# Reshaping a minibinder against a DjlA domain protein

The target is the co-chaperone DjlA N-terminal domain-containing protein from Runella.

Target sequence: MEALSPLLYSGLGSIIYALIKFDGRMQSEESLNARLILLDQGPLGVQAVHSFQLCEHYRKSVEEAYHSAMNCFVSHKKELNHEVKQYFIGVMRKIVKSDNRVTRKEVEFLKKFREDLHNI

Starting binder: MSKKEKLLDIGLEIAEILSDVEIEIDKKNKEYNILDSVEYDEEKGIVKIYLKKDKDKGKIIEIN

In silico complex, binder last:
Amino acid sequence: MEALSPLLYSGLGSIIYALIKFDGRMQSEESLNARLILLDQGPLGVQAVHSFQLCEHYRKSVEEAYHSAMNCFVSHKKELNHEVKQYFIGVMRKIVKSDNRVTRKEVEFLKKFREDLHNI
Amino acid sequence: MSKKEKLLDIGLEIAEILSDVEIEIDKKNKEYNILDSVEYDEEKGIVKIYLKKDKDKGKIIEIN
Repeated sequence: MEALSPLLYSGLGSIIYALIKFDGRMQSEESLNARLILLDQGPLGVQAVHSFQLCEHYRKSVEEAYHSAMNCFVSHKKELNHEVKQYFIGVMRKIVKSDNRVTRKEVEFLKKFREDLHNI
Repeated sequence: MSKKEKLLDIGLEIAEILSDVEIEIDKKNKEYNILDSVEYDEEKGIVKIYLKKDKDKGKIIEIN
């Protein structure tokens, strides 16, 4: 596994915050579960958790967190190859599946994110 | 790779396909034609598909 910029993982943390807040289920339990899944991604997952927690601290809107994540990804687009894009989408899919229920809102978010990520 | 994990993956794929279409499963409940969610029921070992009324369709992410 090749080393990635920690700043790409900051984007990952922000986009996951946006996903959970968009679904309308941002509560302590959902926040904890998301952070645990991010920590399971290895040492760089800590950077994603840090970014997620900053979004929570500043109470960023879905739009603010989404744009912040996209700015991170665009700024590091040379490192954001197909494999990394698929990996980040995979982490988001894991979070969506974590409570045994997949909502239409989560699917719509994933579809938009996948398309926007592809266009970088 | 548990059966539960495989069923959740299938559930996500079903949700992704069905999110863009109107659904008719039961003629007696035609007003429930929009996907709400897909859930794995561990007790029964089945995947459940929940539908909702058409009045909420068309609302999606607005990120400007």

All structures and binding outcomes here are computed predictions, untested by experiment.

## The target's loop and strand, and the helices beside them

The first candidate carries the binder substitutions L8->Y, E39->K and K52->Q. L8 rests on target N100, E39 forms a salt bridge with target R101, and K52 lies near the like-charged target R104. The change is predicted to be neutral for binding. Y8 also reaches target D99, while K39 keeps only packing. Relief of repulsion at position 52 may offset lost salt bridges. The starting design remains the incumbent, the best so far.

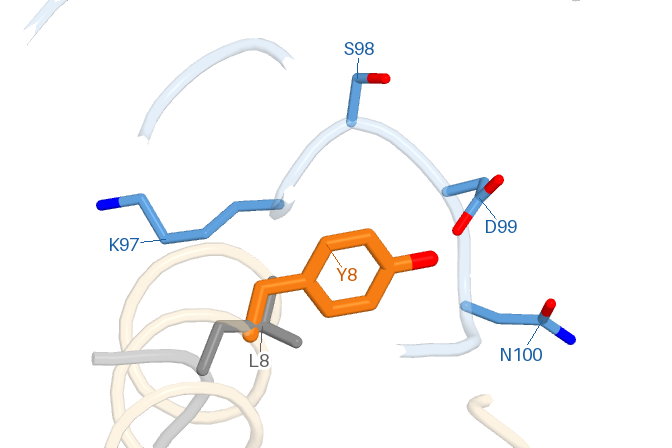
L8->Y beside target K97 to N100, with the old side chain gray, the new one orange and target residues blue. In every panel, a dashed line is a polar contact in that particular model; the text goes by what most predictions agree on, which may be fewer bonds.

Next come S2->T, at a loop position with no steady target contact, and D9->E, at a helix position paired with target K97. Put simply, the binder is expected to stick much as before. E9 adds a salt bridge to target R93 as binder E13 loses its own, perhaps an even trade. The incumbent stays.

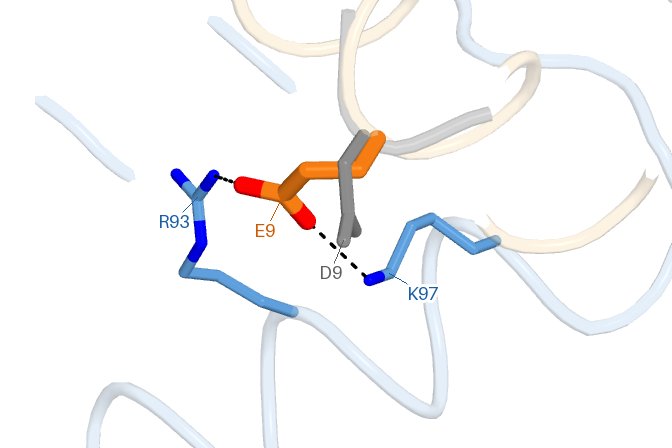
D9->E with target R93 and K97.

L35->F and V38->M alter the binder's second strand, where L35 grazes target R104 and V38 pairs backbones with target V102. Modeling suggests a large gain in affinity, and this candidate becomes the incumbent. F35 lies against target R104 and V107, with a backbone hydrogen bond to the former, while M38 adds packing on target V102. The larger hydrophobic side chains probably fill space beside the paired strands, though neither can be credited alone.

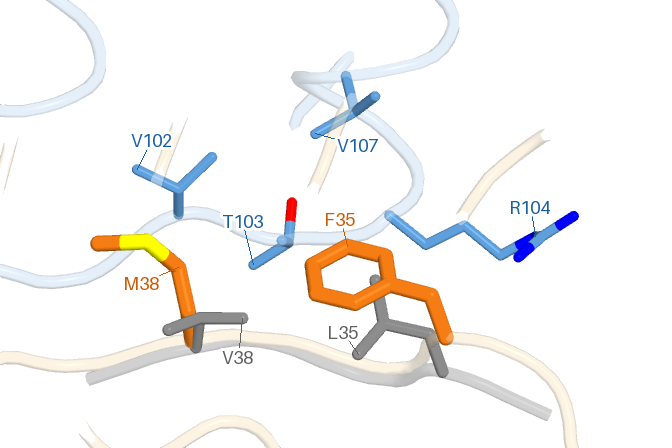
V38->M and L35->F with target V102, T103, R104 and V107.

K4->H, L8->Q and S37->M follow. In the incumbent, K4 hydrogen-bonds to target N100, L8 leans on target K97, and S37 brushes target V102 and T103. Predicted binding deteriorates sharply. No reliable bound arrangement emerges, so contacts cannot explain the loss.

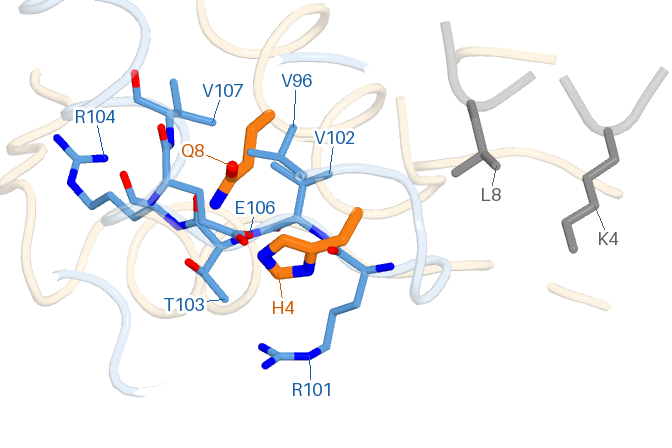
L8->Q and K4->H, overlaid on the incumbent's pose, with target V96, R101 to R104, E106 and V107.

D9->L and E39->Y replace acids that respectively pair with target K97 and rest on target R101. Should they be adopted, the target is expected to be held far more weakly. L9 makes only a backbone hydrogen bond to target K97, and Y39 touches target N100 and R101. Losing the charge pair is a plausible cause, but the tyrosine may contribute, and binder E16 also loses its bridge to target R114.

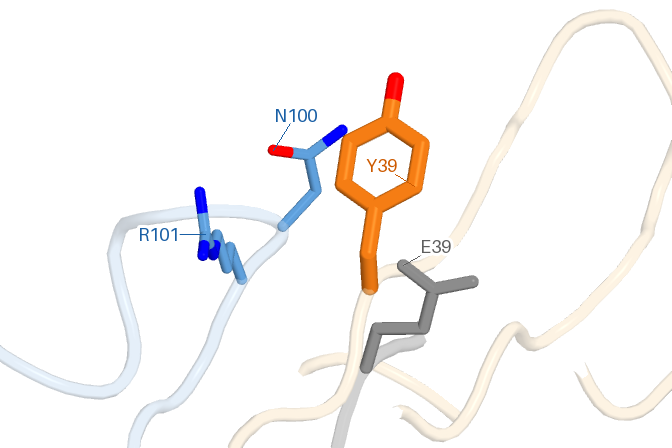
E39->Y with target N100 and R101.

## The basic helices and the paired strands

The next candidate combines E16->M, D20->N and D36->L. E16 bridges target R93 and R114, D20 bridges target K111, and D36 pairs backbones with target R104. The change badly hurts predicted binding. M16 packs against target L110 and K111, N20 hydrogen-bonds to that lysine, and L36 preserves the backbone pairing. Neutral side chains seem a poor exchange for acids on this positively charged surface.

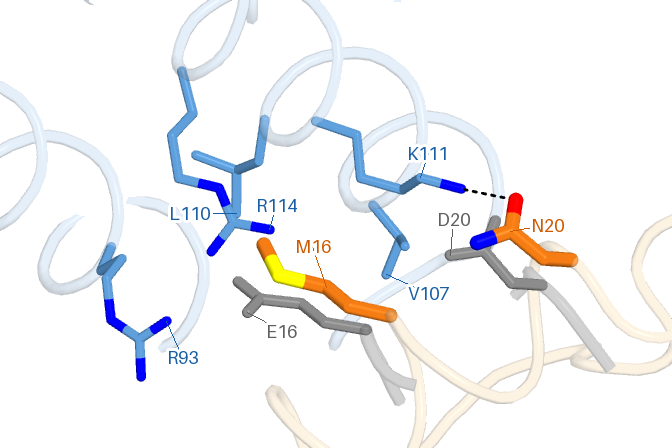
E16->M and D20->N with target R93, V107, L110, K111 and R114.

I34->D is tried with E39->Y. I34 only skims target R104, and E39 lies against target R101. In short, the modelled binder sticks less tightly. D34 forms no salt bridge with the nearby arginine, and Y39 hardly reaches target N100 and R101. Both candidates containing Y39 lose ground, which casts suspicion on it without isolating it.

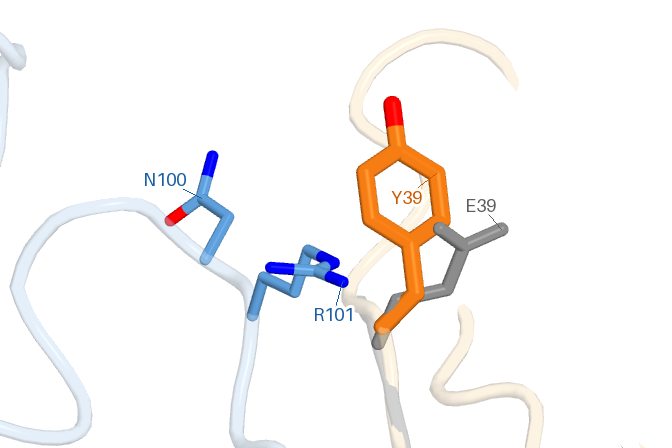
E39->Y beside target N100 and R101.

K4->R, L12->M and M38->R come together. K4 bonds to target N100, L12 nestles among target R93, K97 and L110, and M38 covers target V102. Modeling suggests that the binder loses affinity. Yet R4 keeps its bond, M12 reaches target V96 and V102, and R38 adds hydrogen bonds to the backbone of target K97 and D99. These contacts do not explain the decline, though another positive charge near a basic surface may be costly.

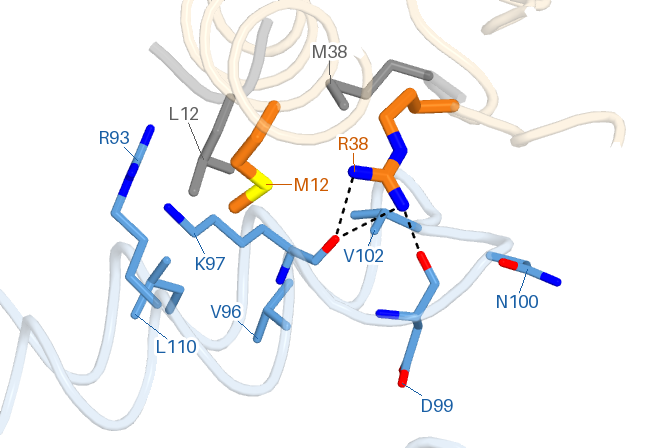
L12->M and M38->R with target R93, V96, K97, D99 and V102.

Another candidate joins D9->E, S37->R and E42->D. D9 pairs with target K97, S37 grazes the target strand, and E42 hydrogen-bonds to target N100. Computed binding improves, making this the new incumbent. E9 bridges both target R93 and K97, R37 makes only glancing contact, D42 keeps the hydrogen bond, and binder L12 gains packing on target V102. Glutamate's longer reach may help, but it brought no gain alongside S2->T, so the cause is uncertain.

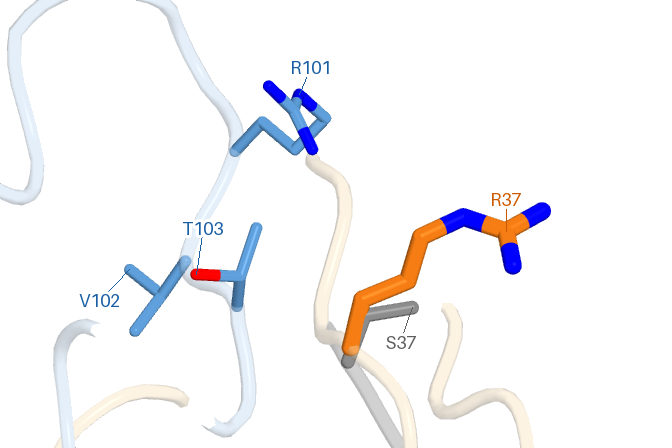
S37->R with target R101, V102 and T103.

E9->D, M38->I and E39->K alter the residues touching target R93 and K97, V102, and R101, respectively. With these adopted, the predicted hold on the target is much weaker. D9 loses target R93, while I38 and K39 keep their partners. Since swapping acids at position 9 and introducing K39 each featured in neutral candidates, isoleucine is a suspect. Like the original valine, it branches near the backbone and may fit less well than flexible methionine.

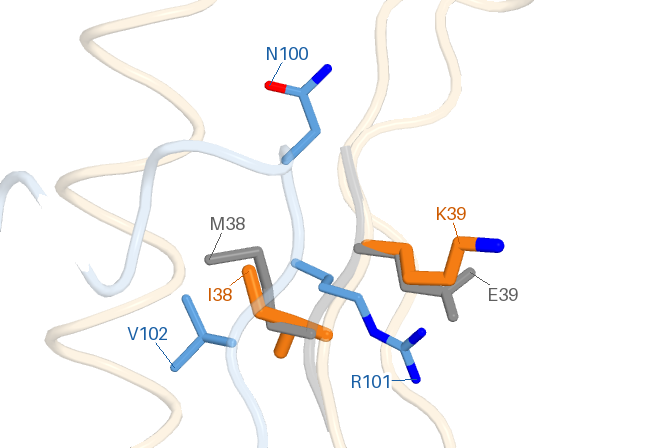
M38->I and E39->K with target N100, R101 and V102.

## The charged face of the binder helix

E16->V and D20->E change the acid bridging target R93 and R114 and the one bridging target K111. The change is predicted to hurt binding. E20 retains its salt bridge, but V16 merely rests on target K111. The lost arginine pairings are the likelier cause, even though binder E13 picks up target R93.

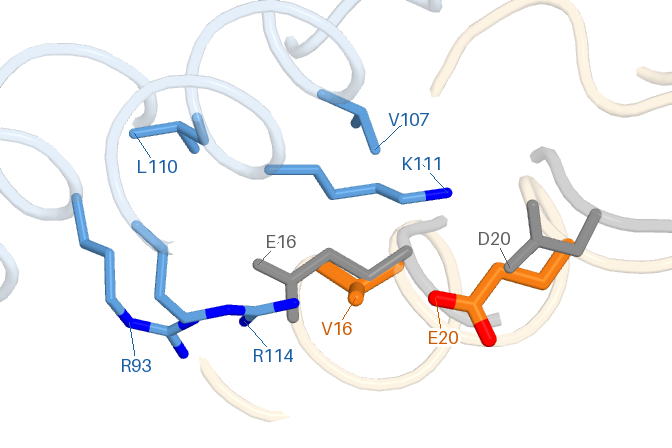
E16->V and D20->E with target R93, V107, L110, K111 and R114.

E9->N and D20->S put neutral polar groups where acids meet target R93, K97 and K111. Put simply, the binder is expected to stick less tightly. N9 hydrogen-bonds to target K97 and S20 to target K111, which suggests that hydrogen bonding alone does not replace charge pairing here.

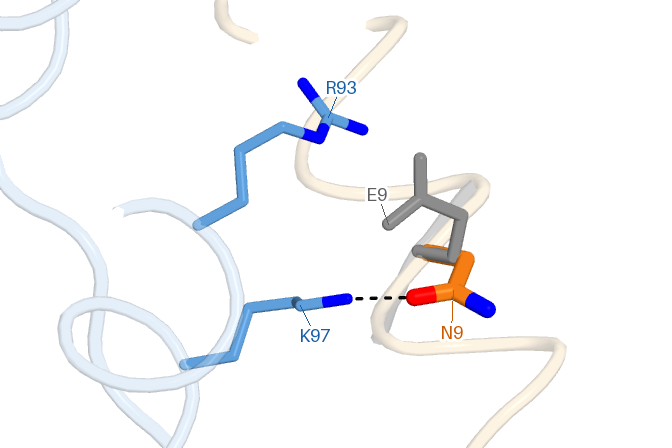
E9->N with target R93 and K97.

L12->T accompanies E16->R. L12 sits against target R93, K97 and V102, and E16 pairs with target R93 and R114. Modeling points to a large loss of affinity. T12 retains only target K97, and R16 scarcely meets target V107 and R114. Reduced hydrophobic packing and a charge reversal facing arginines could both contribute.

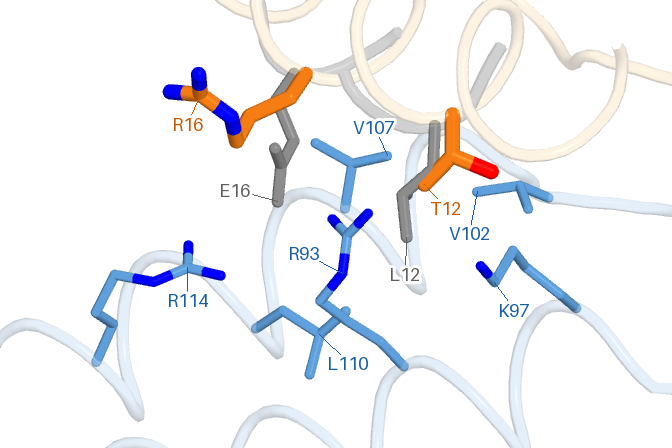
L12->T and E16->R with target R93, K97, V102, V107, L110 and R114.

E9->Q, E16->T and F35->N replace the acids serving target R93, K97 and R114, along with the ring lying on target R104. Predicted binding deteriorates greatly. The binder cannot be placed with confidence, so blaming lost charge and packing is only an inference.

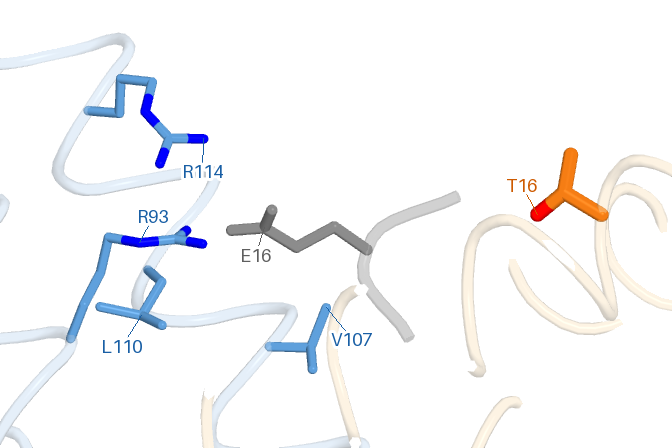
E16->T, overlaid on the incumbent's pose, with target R93, V107, L110 and R114.

## Packing around target V102 and N100

L12->I and F35->Y alter the leucine touching target R93, K97 and V102 and the phenylalanine on target R104. Should they be adopted, the target is predicted to be held far more weakly. I12 loses target R93, while Y35 gains a hydrogen bond to the backbone of target V102. Binder E16, S19 and D42 lose hydrogen bonds, suggesting that the new branching, the hydroxyl or both shift the wider fit.

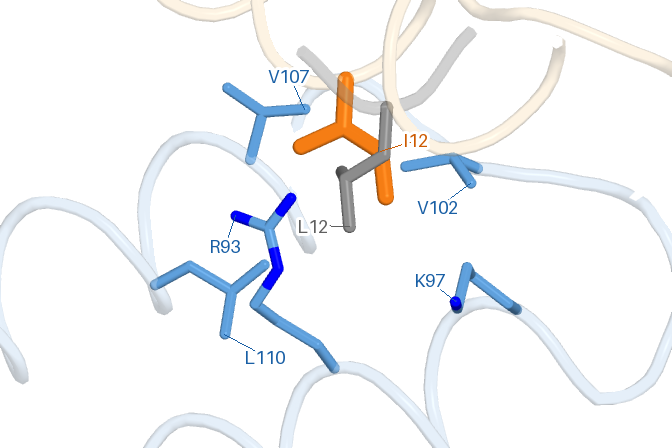
L12->I with target R93, K97, V102, V107 and L110.

L12->H changes the same leucine, now with Y40->E and D42->M. Y40 packs against target N100 and pairs with its backbone, and D42 hydrogen-bonds to it. The change severely hurts predicted binding. No dependable complex emerges to show why, though a polar histidine may suit the leucine's niche poorly.

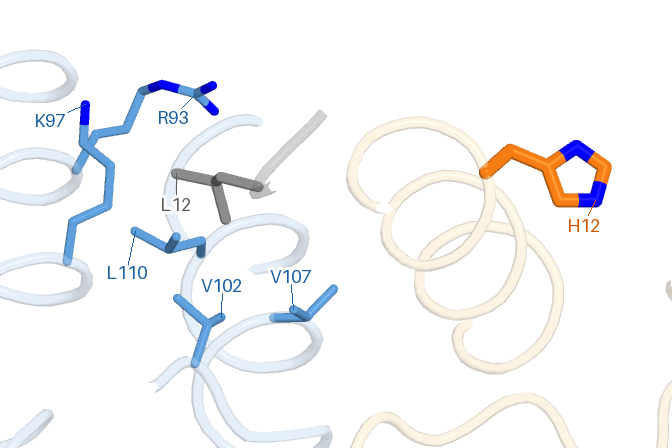
L12->H, overlaid on the incumbent's pose, with target R93, K97, V102, V107 and L110.

## The whole interface

The best design carries D9->E, L35->F, S37->R, V38->M and E42->D. It is predicted to bind far better than the start, with a confidently modelled interface.

Final binder: MSKKEKLLEIGLEIAEILSDVEIEIDKKNKEYNIFDRMEYDDEKGIVKIYLKKDKDKGKIIEIN

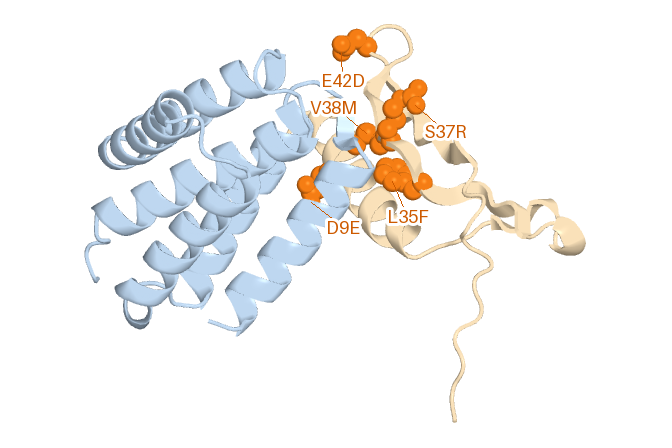
The final complex, with the target pale blue, the binder pale orange and side chains that differ from the start as orange spheres.

The predictions favor a binder helix that offers acids to the target's basic residues: E9 for target R93 and K97, E16 for target R93 and R114, and D20 for target K111. Among these acids they prefer leucine at position 12. Along the binder strand, they favor backbone pairing through positions 36, 38 and 40, with phenylalanine at 35 against target R104 and methionine at 38 against target V102. Binder K4, Y40 and D42 supply hydrogen bonds to target N100.

Because the substitutions come in groups, these preferences are inferences. The predictions argue against neutralizing or reversing those helix acids, replacing L12, adding polarity at 35, or placing arginine or a beta-branched residue at 38 or tyrosine at 39.